Designing a minibinder against Myroides thioredoxin

The target is a thioredoxin from Myroides, one of a family of small proteins known for exchanging disulfide bonds. The sequence used here may be one domain of the protein.

Target: MEEFIDFDNLKRPVLVQFYADWCTPCRTLSGIIDHIEEDIEAKVDLIRANIDQCKDLKEEFFVRSVPTMILLNKQGDIYWRQTGVVAPQEIMKHVWQVDKE

The binder is a helical miniprotein of 84 residues.

Starting binder: SEEVEEEQRELSRIRAILNGEDKSSGATSKQTMEMARELGNRIERRALEQGEMNDLSKAMILLAPVRYRRAKAAYERELAEANQ

Here is the predicted structure of the unmutated complex.
């Protein structure tokens, strides 16, 4: 049990929510995500990343504005990228489809 | 916290090497791949030992395979080009 991480593939797709404490629209998106969190986590892992603390991730995914969501498939490729607040139905649409590709 | 900041600096170095932004390191793409794996495992062990699985540690751990695969792809691309 020396390695806990499967480096060949992600176990599940990952939805990353990039936010910042100074970002008012980020609170709106966070509220939407909180409401559907169980539905999201049933399909993908959810990561909430503060861009002022996660500087490497911000640079890795070229995040220039918040809020931004990035959905990664199991291969680690970007399946969907969206800046701004979106409806919960749009989030779930992509969450349900990401594994099919 | 100082450990987390250093971990993020190490991650940034790996990304810079992979993007061609840090050529002074001298690390090969195979060495960079190994660095990414080792760092991911080290971050996970630190977070578990400290009982601290906050959003930042979770992010660094869950996304470690993404960094590794990017380094591995760079290495495999170099091997394919060398065979031409």
């Amino acid at each position: 049990m020396e390695e806990f991480i499967d480096f060949d593939n992600l176990k599940r797709p990952v939805l990353v929510q990039f936010y910042a404490d100074w970002c008012t629209p980020c609170r709106t998106l966070s509220g939407i995500i909180d409401h559907i969190e169980e539905d999201i986590e049933a399909k993908v892992d959810l990561i909430r990343a503060n861009i002022d603390q996660c500087k490497d991730l911000k640079e890795e995914f070229f995040v220039r504005s918040v809020p931004t969501m990035i959905l990664l498939n199991k291969q680690g490729d970007i399946y969907w990228r969206q800046t701004g607040v979106v409806a919960p139905q749009e989030i779930m649409k992509h969450v349900w489809q990401v594994d099919k590709e | 916290s100082e450990e987390v900041e250093e971990e993020q600096r190490e991650l940034s170095r790996i990304r810079a090497i992979l993007n061609g932004e840090d050529k002074s390191s001298g690390a090969t793409s195979k060495q960079t791949m190994e660095m990414a794996r080792e760092l991911g495992n080290r971050i996970e062990r630190r977070a578990l030992e400290q009982g601290e699985m906050n959003d930042l540690s979770k992010a660094m751990i869950l996304l470690a395979p993404v960094r590794y695969r990017r380094a591995k792809a760079a290495y495999e691309r170099e091997l394919a080009e060398a065979n031409q």

The site spans the target's N-terminal loop, which includes I5, F7 and D8, a strand bearing I47, a helix carrying D56, L57, E59 and E60, and a loop around Q75. The binder meets it chiefly with helix 3, flanked by helices 1 and 2. Each mutant is compared with the incumbent, the best design so far. All structures and outcomes here are computed by prediction, and none is measured in an assay.

Due to E44→K, the predicted interaction is severely undermined. In the starting design, E44 on binder helix 2 lies against the target's F4 and I5. The mutant cannot be placed on the target with confidence, so there are no new contacts to read. The old ones do not explain why this charge reversal costs so much.

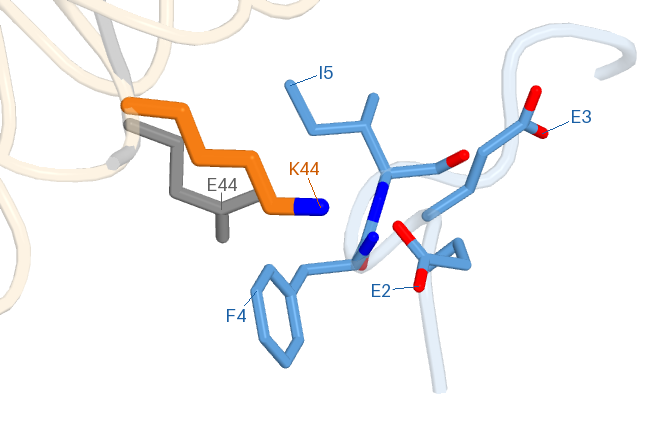
E44→K, overlaid on the earlier pose near target E2, E3, F4 and I5, with the old side chain gray, the new one orange and target residues blue. In every panel, a dashed line is a polar contact in that particular model; the discussion ignores those that don't recur across predictions.

If Y68→D is applied to the binder, binding is expected to go down sharply. Y68 on helix 3 rests against the target's F7, and the mutant has no reliable pose. Aspartate probably cannot stand in for the aromatic ring, and it brings a negative charge toward the target's D8.

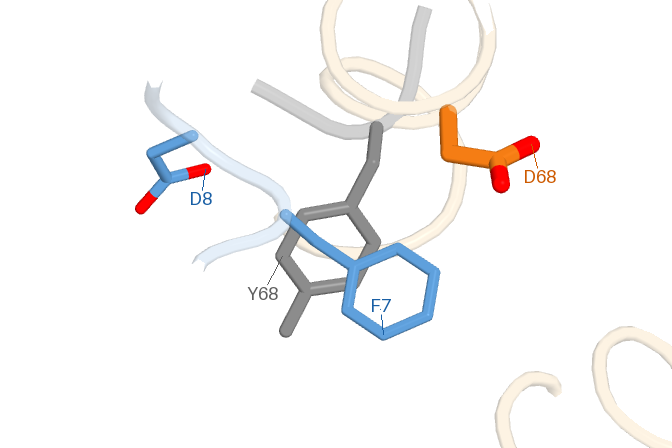
Y68→D beside target F7 and D8.

The modelled interaction between the target and the K72→N variant suffers greatly. K72, further along helix 3, forms a salt bridge with the target's D8. The mutant's placement is uncertain, plausibly because the shorter, neutral asparagine cannot supply that charge pair.

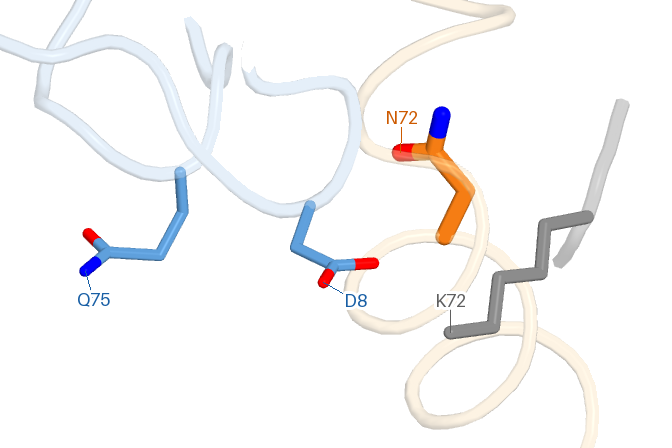
K72→N, overlaid on the earlier pose near target D8 and Q75.

The sequence containing R15→Q is predicted to bind much more loosely. R15 on helix 1 pairs with the target's D56 and lies along E59 and E60. Again no dependable complex emerges. Glutamine is polar but uncharged, which suggests that this acidic patch needs a positive partner.

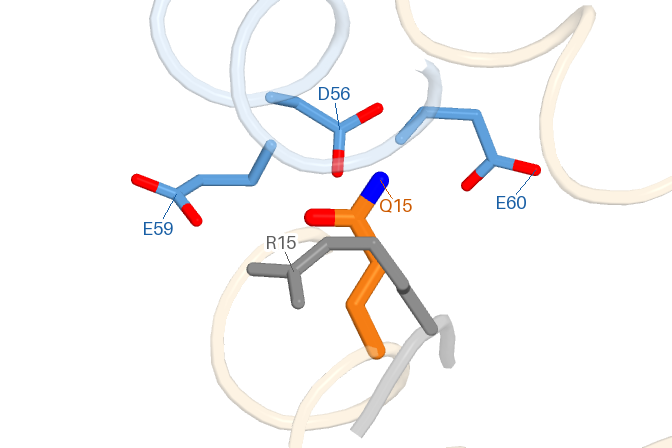
R15→Q, overlaid on the earlier pose near target D56, E59 and E60.

Due to P65→Q, the predicted interaction is greatly reinforced, and this mutant becomes the incumbent. P65, within helix 3, touches the target's I5, F7 and L10. Glutamine keeps the first two and adds a hydrogen bond to the backbone of target D6. Elsewhere, binder D55 gains a hydrogen bond to the backbone of target R48 and binder R69 a salt bridge with target D77, while binder R15 loses its packing against target E59. Proline lacks a backbone NH and tends to distort helices, so the gain may reflect a more regular helix as well as the new bond.

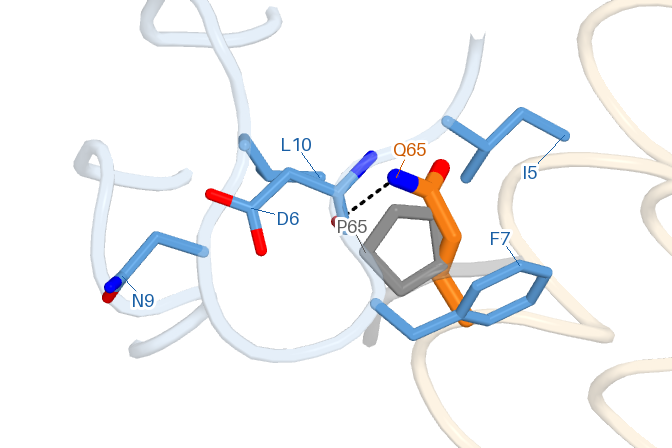
P65→Q among target I5, D6, F7 and L10.

If E44→K is applied to this new incumbent, predicted binding stays about flat. Like the glutamate, the lysine touches the target's I5, and it adds hydrogen bonds to the backbone of target E2 and E3. The same substitution was very costly in the starting design, so its effect depends on the background. Perhaps the interface with Q65 is secure enough to absorb it.

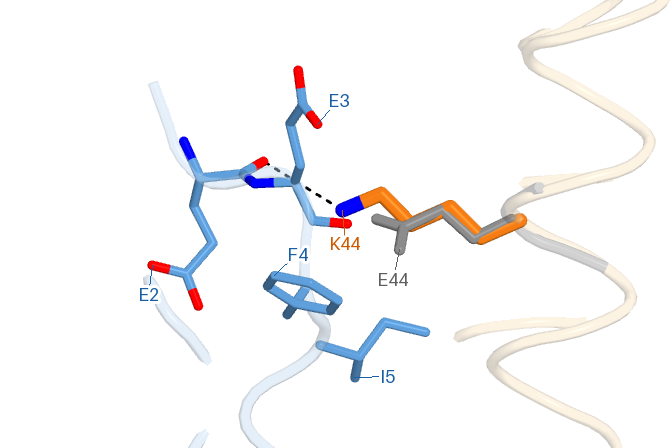
E44→K beside target E2, E3, F4 and I5.

The modelled interaction between the target and the A59→K variant suffers badly. A59 on helix 3 only grazes the target's I47, C54 and L57. Lysine presses against all three and bonds to the backbone of target R48, but binder D55 loses its hold on R48 and binder L62 loses target I47. A long, charged side chain in this tight, hydrophobic space seems to displace its neighbors.

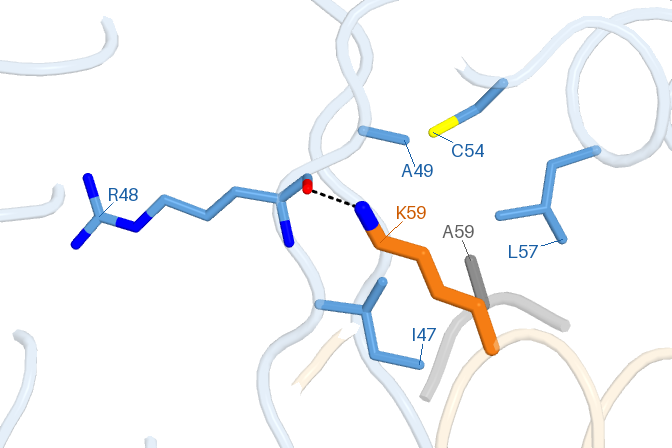
A59→K among target I47, R48, C54 and L57.

The sequence containing R69→K is predicted to bind with much the same tightness. R69 on helix 3 bonds to the backbone of target Q75 and pairs with target D77. Lysine keeps the Q75 bond and gives up the salt bridge, instead touching target D8 and bonding to its backbone. The exchange appears even, and arginine stays.

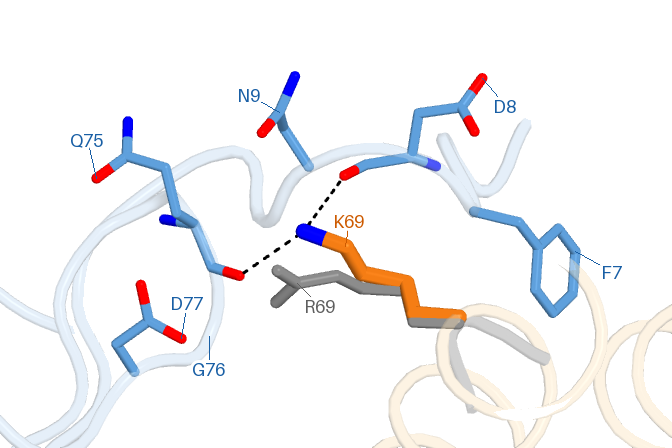
R69→K near target D8, Q75 and D77.

Due to R69→D, the predicted interaction is undermined. Aspartate scarcely reaches the target's Q75 and loses both of the arginine's links. Binder Y68 gains a hydrogen bond to target D8, but binder N41, D55 and L62 lose contacts with target F7, R48 and L10, respectively. A short acid is probably a poor fit between the target's acidic D8 and D77.

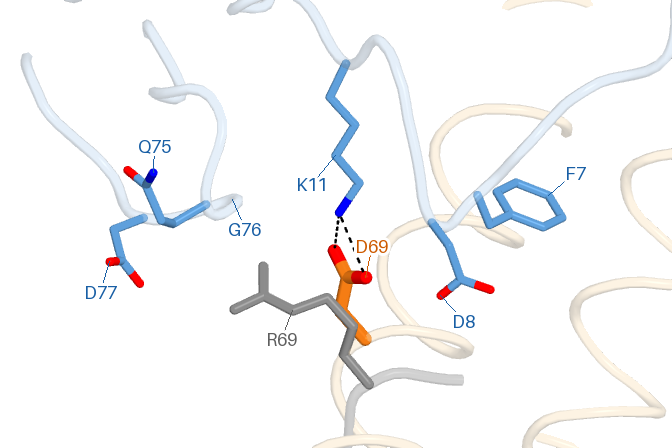
R69→D near target D8, Q75 and D77.

If Y68→F is applied, binding is expected to stay roughly level. Phenylalanine lies against the target's F7 just as tyrosine does. Set beside the aspartate mutant, this suggests that the ring matters and the hydroxyl is dispensable.

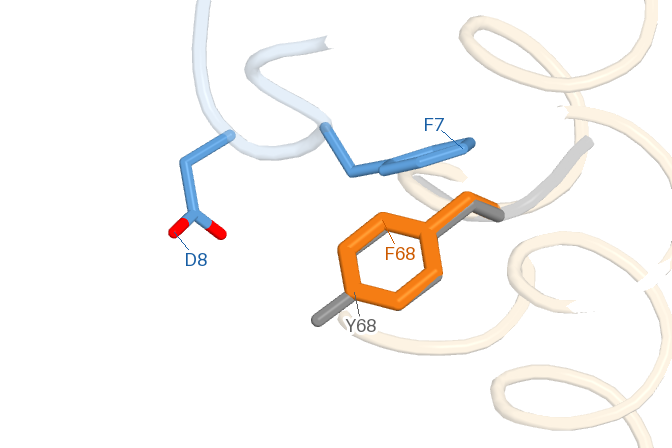
Y68→F beside target F7 and D8.

The modelled interaction between the target and the L62→H variant suffers heavily. L62 on helix 3 nestles among the target's L10, I47 and L72, whereas histidine retains only I47. The links from binder D55 to target R48 and from binder R69 to target D77 also break. A flat, polar ring likely fills this hydrophobic hollow poorly.

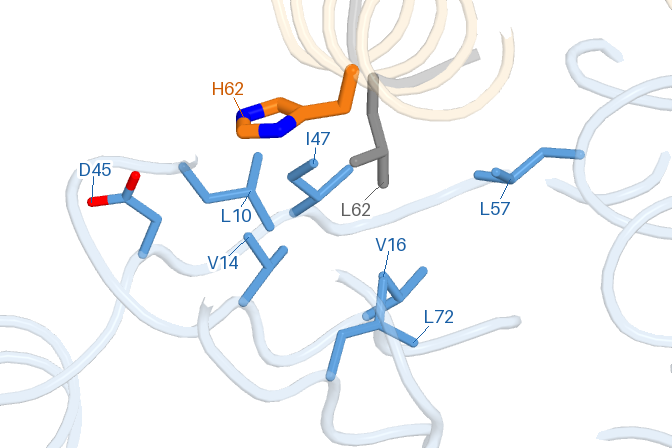
L62→H among target L10, V14, V16, I47, L57 and L72.

The sequence containing E44→D is predicted to bind about as tightly as the incumbent. Aspartate preserves the contact with the target's I5. With Q65 present, neither side-chain length nor charge seems to matter much at binder position 44.

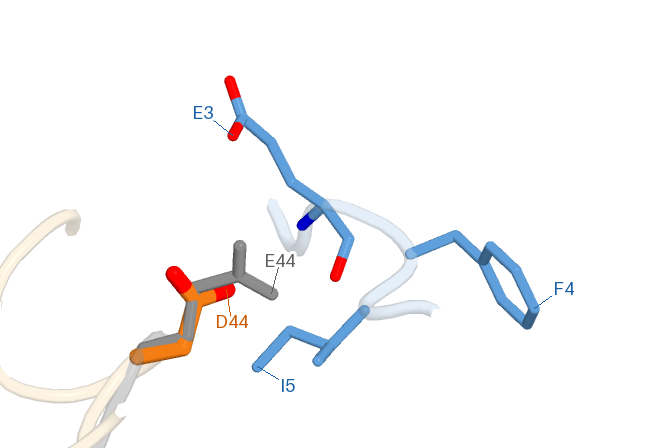
E44→D beside target E3, F4 and I5.

With L11→H, the predicted interaction is essentially undisturbed. Both leucine and histidine at this helix 1 position merely brush the target's D56, so there is apparently little to gain or lose.

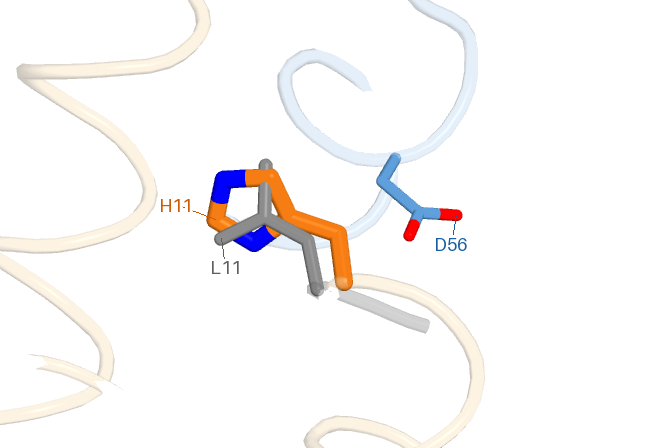
L11→H near target D56.

If R67→L is applied, predicted binding goes up, and this mutant becomes the incumbent. R67 on helix 3 forms salt bridges with the target's D56 and E60, while leucine hardly touches E60. However, binder R15 now packs against D56 and gains a salt bridge with E60. The two arginines may have been competing for one acidic patch, so that removing one lets the other settle in.

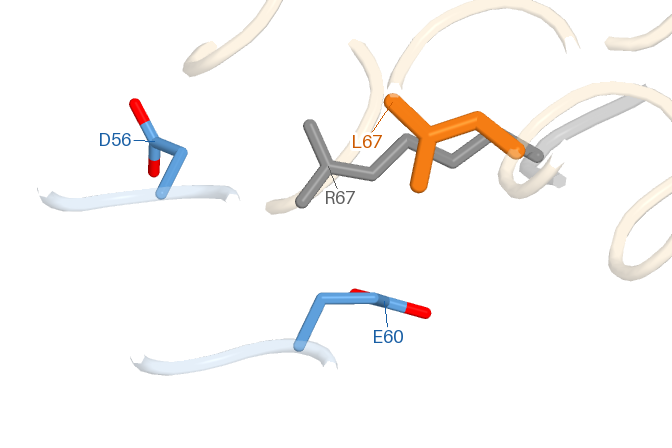
R67→L beside target D56 and E60.

The modelled interaction between the target and the L67→K variant suffers. Lysine restores the salt bridges to target D56 and E60, and binder L56 picks up target C54. But binder R15 loses its bridges to target E59 and E60, and binder S12 its hydrogen bond to target D56. This supports the idea of competition: a positive charge at position 67 seems to come at the expense of helix 1.

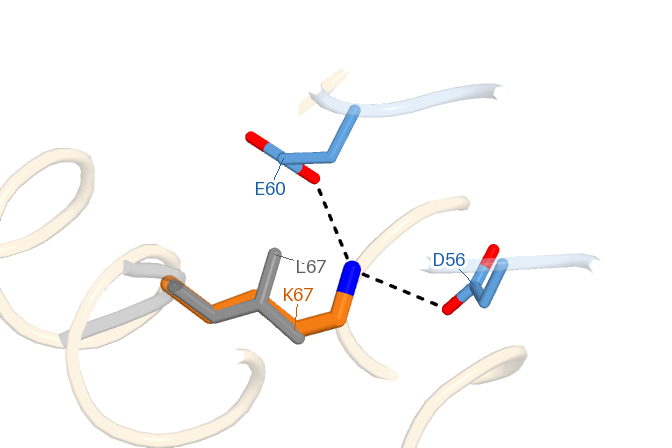
L67→K beside target D56 and E60.

The sequence containing A59→G is predicted to bind with little change in tightness. Glycine still skims the target's I47 and L57, though no longer C54. Binder I61 loses target I5, binder L62 loses target L57, and binder E44 comes close to the like-charged target E2, all without clear cost. Position 59 evidently tolerates shrinking far better than it does lysine.

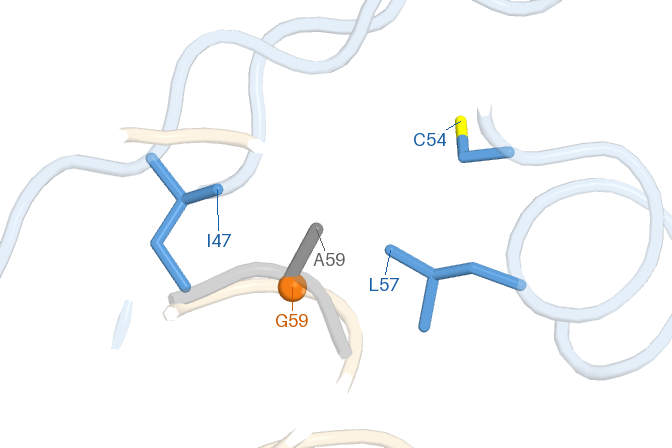
A59→G near target I47, C54 and L57.

With R69→K, now in the L67 background, the predicted interaction is again largely undisturbed. Here arginine bonds to the backbone of target Q75 and G76, lies against G76 and pairs with target D77. Lysine keeps the Q75 bond and once more turns to target D8, so either long, basic side chain appears to serve.

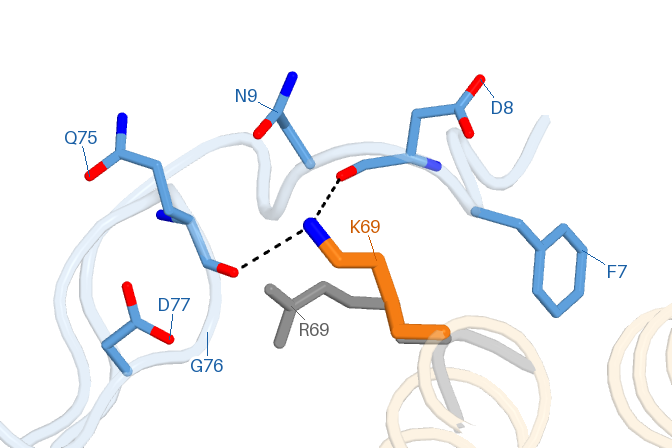
R69→K near target D8, Q75, G76 and D77.

The best design overall is P65→Q/R67→L. It has a confidently modelled interface and is predicted to bind far better than the starting design.

Final binder: SEEVEEEQRELSRIRAILNGEDKSSGATSKQTMEMARELGNRIERRALEQGEMNDLSKAMILLAQVLYRRAKAAYERELAEANQ

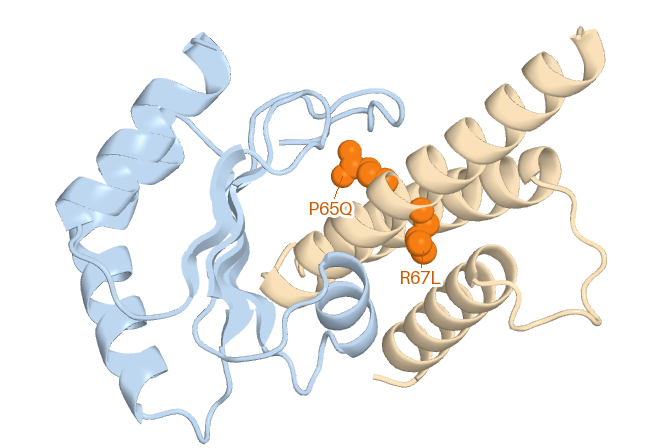
The final complex, with the target pale blue, the binder pale orange and the side chains changed by P65→Q/R67→L as orange spheres.

The predictions favor a binder whose helix 3 matches the target's hydrophobic surface closely. That means leucine at binder position 62 against target I47 and L72, a small residue at 59, and an aromatic ring at 68 against target F7. At 65 they prefer glutamine, which reaches the backbone of target D6, to proline.

Around this core they favor well-spaced positive charges: binder R15 for target D56, E59 and E60, binder K72 for target D8, and arginine or lysine at 69 for the target's Q75 loop. The evidence for positions 15 and 72 comes from substitutions in the starting design only. Position 67 does better as leucine than as a second basic residue on the patch that R15 serves. With Q65 in place, positions 11 and 44 accept the substitutions tried. The changes to avoid are lysine at 59, histidine at 62, aspartate at 68 or 69, and loss of the charge at 15 or 72.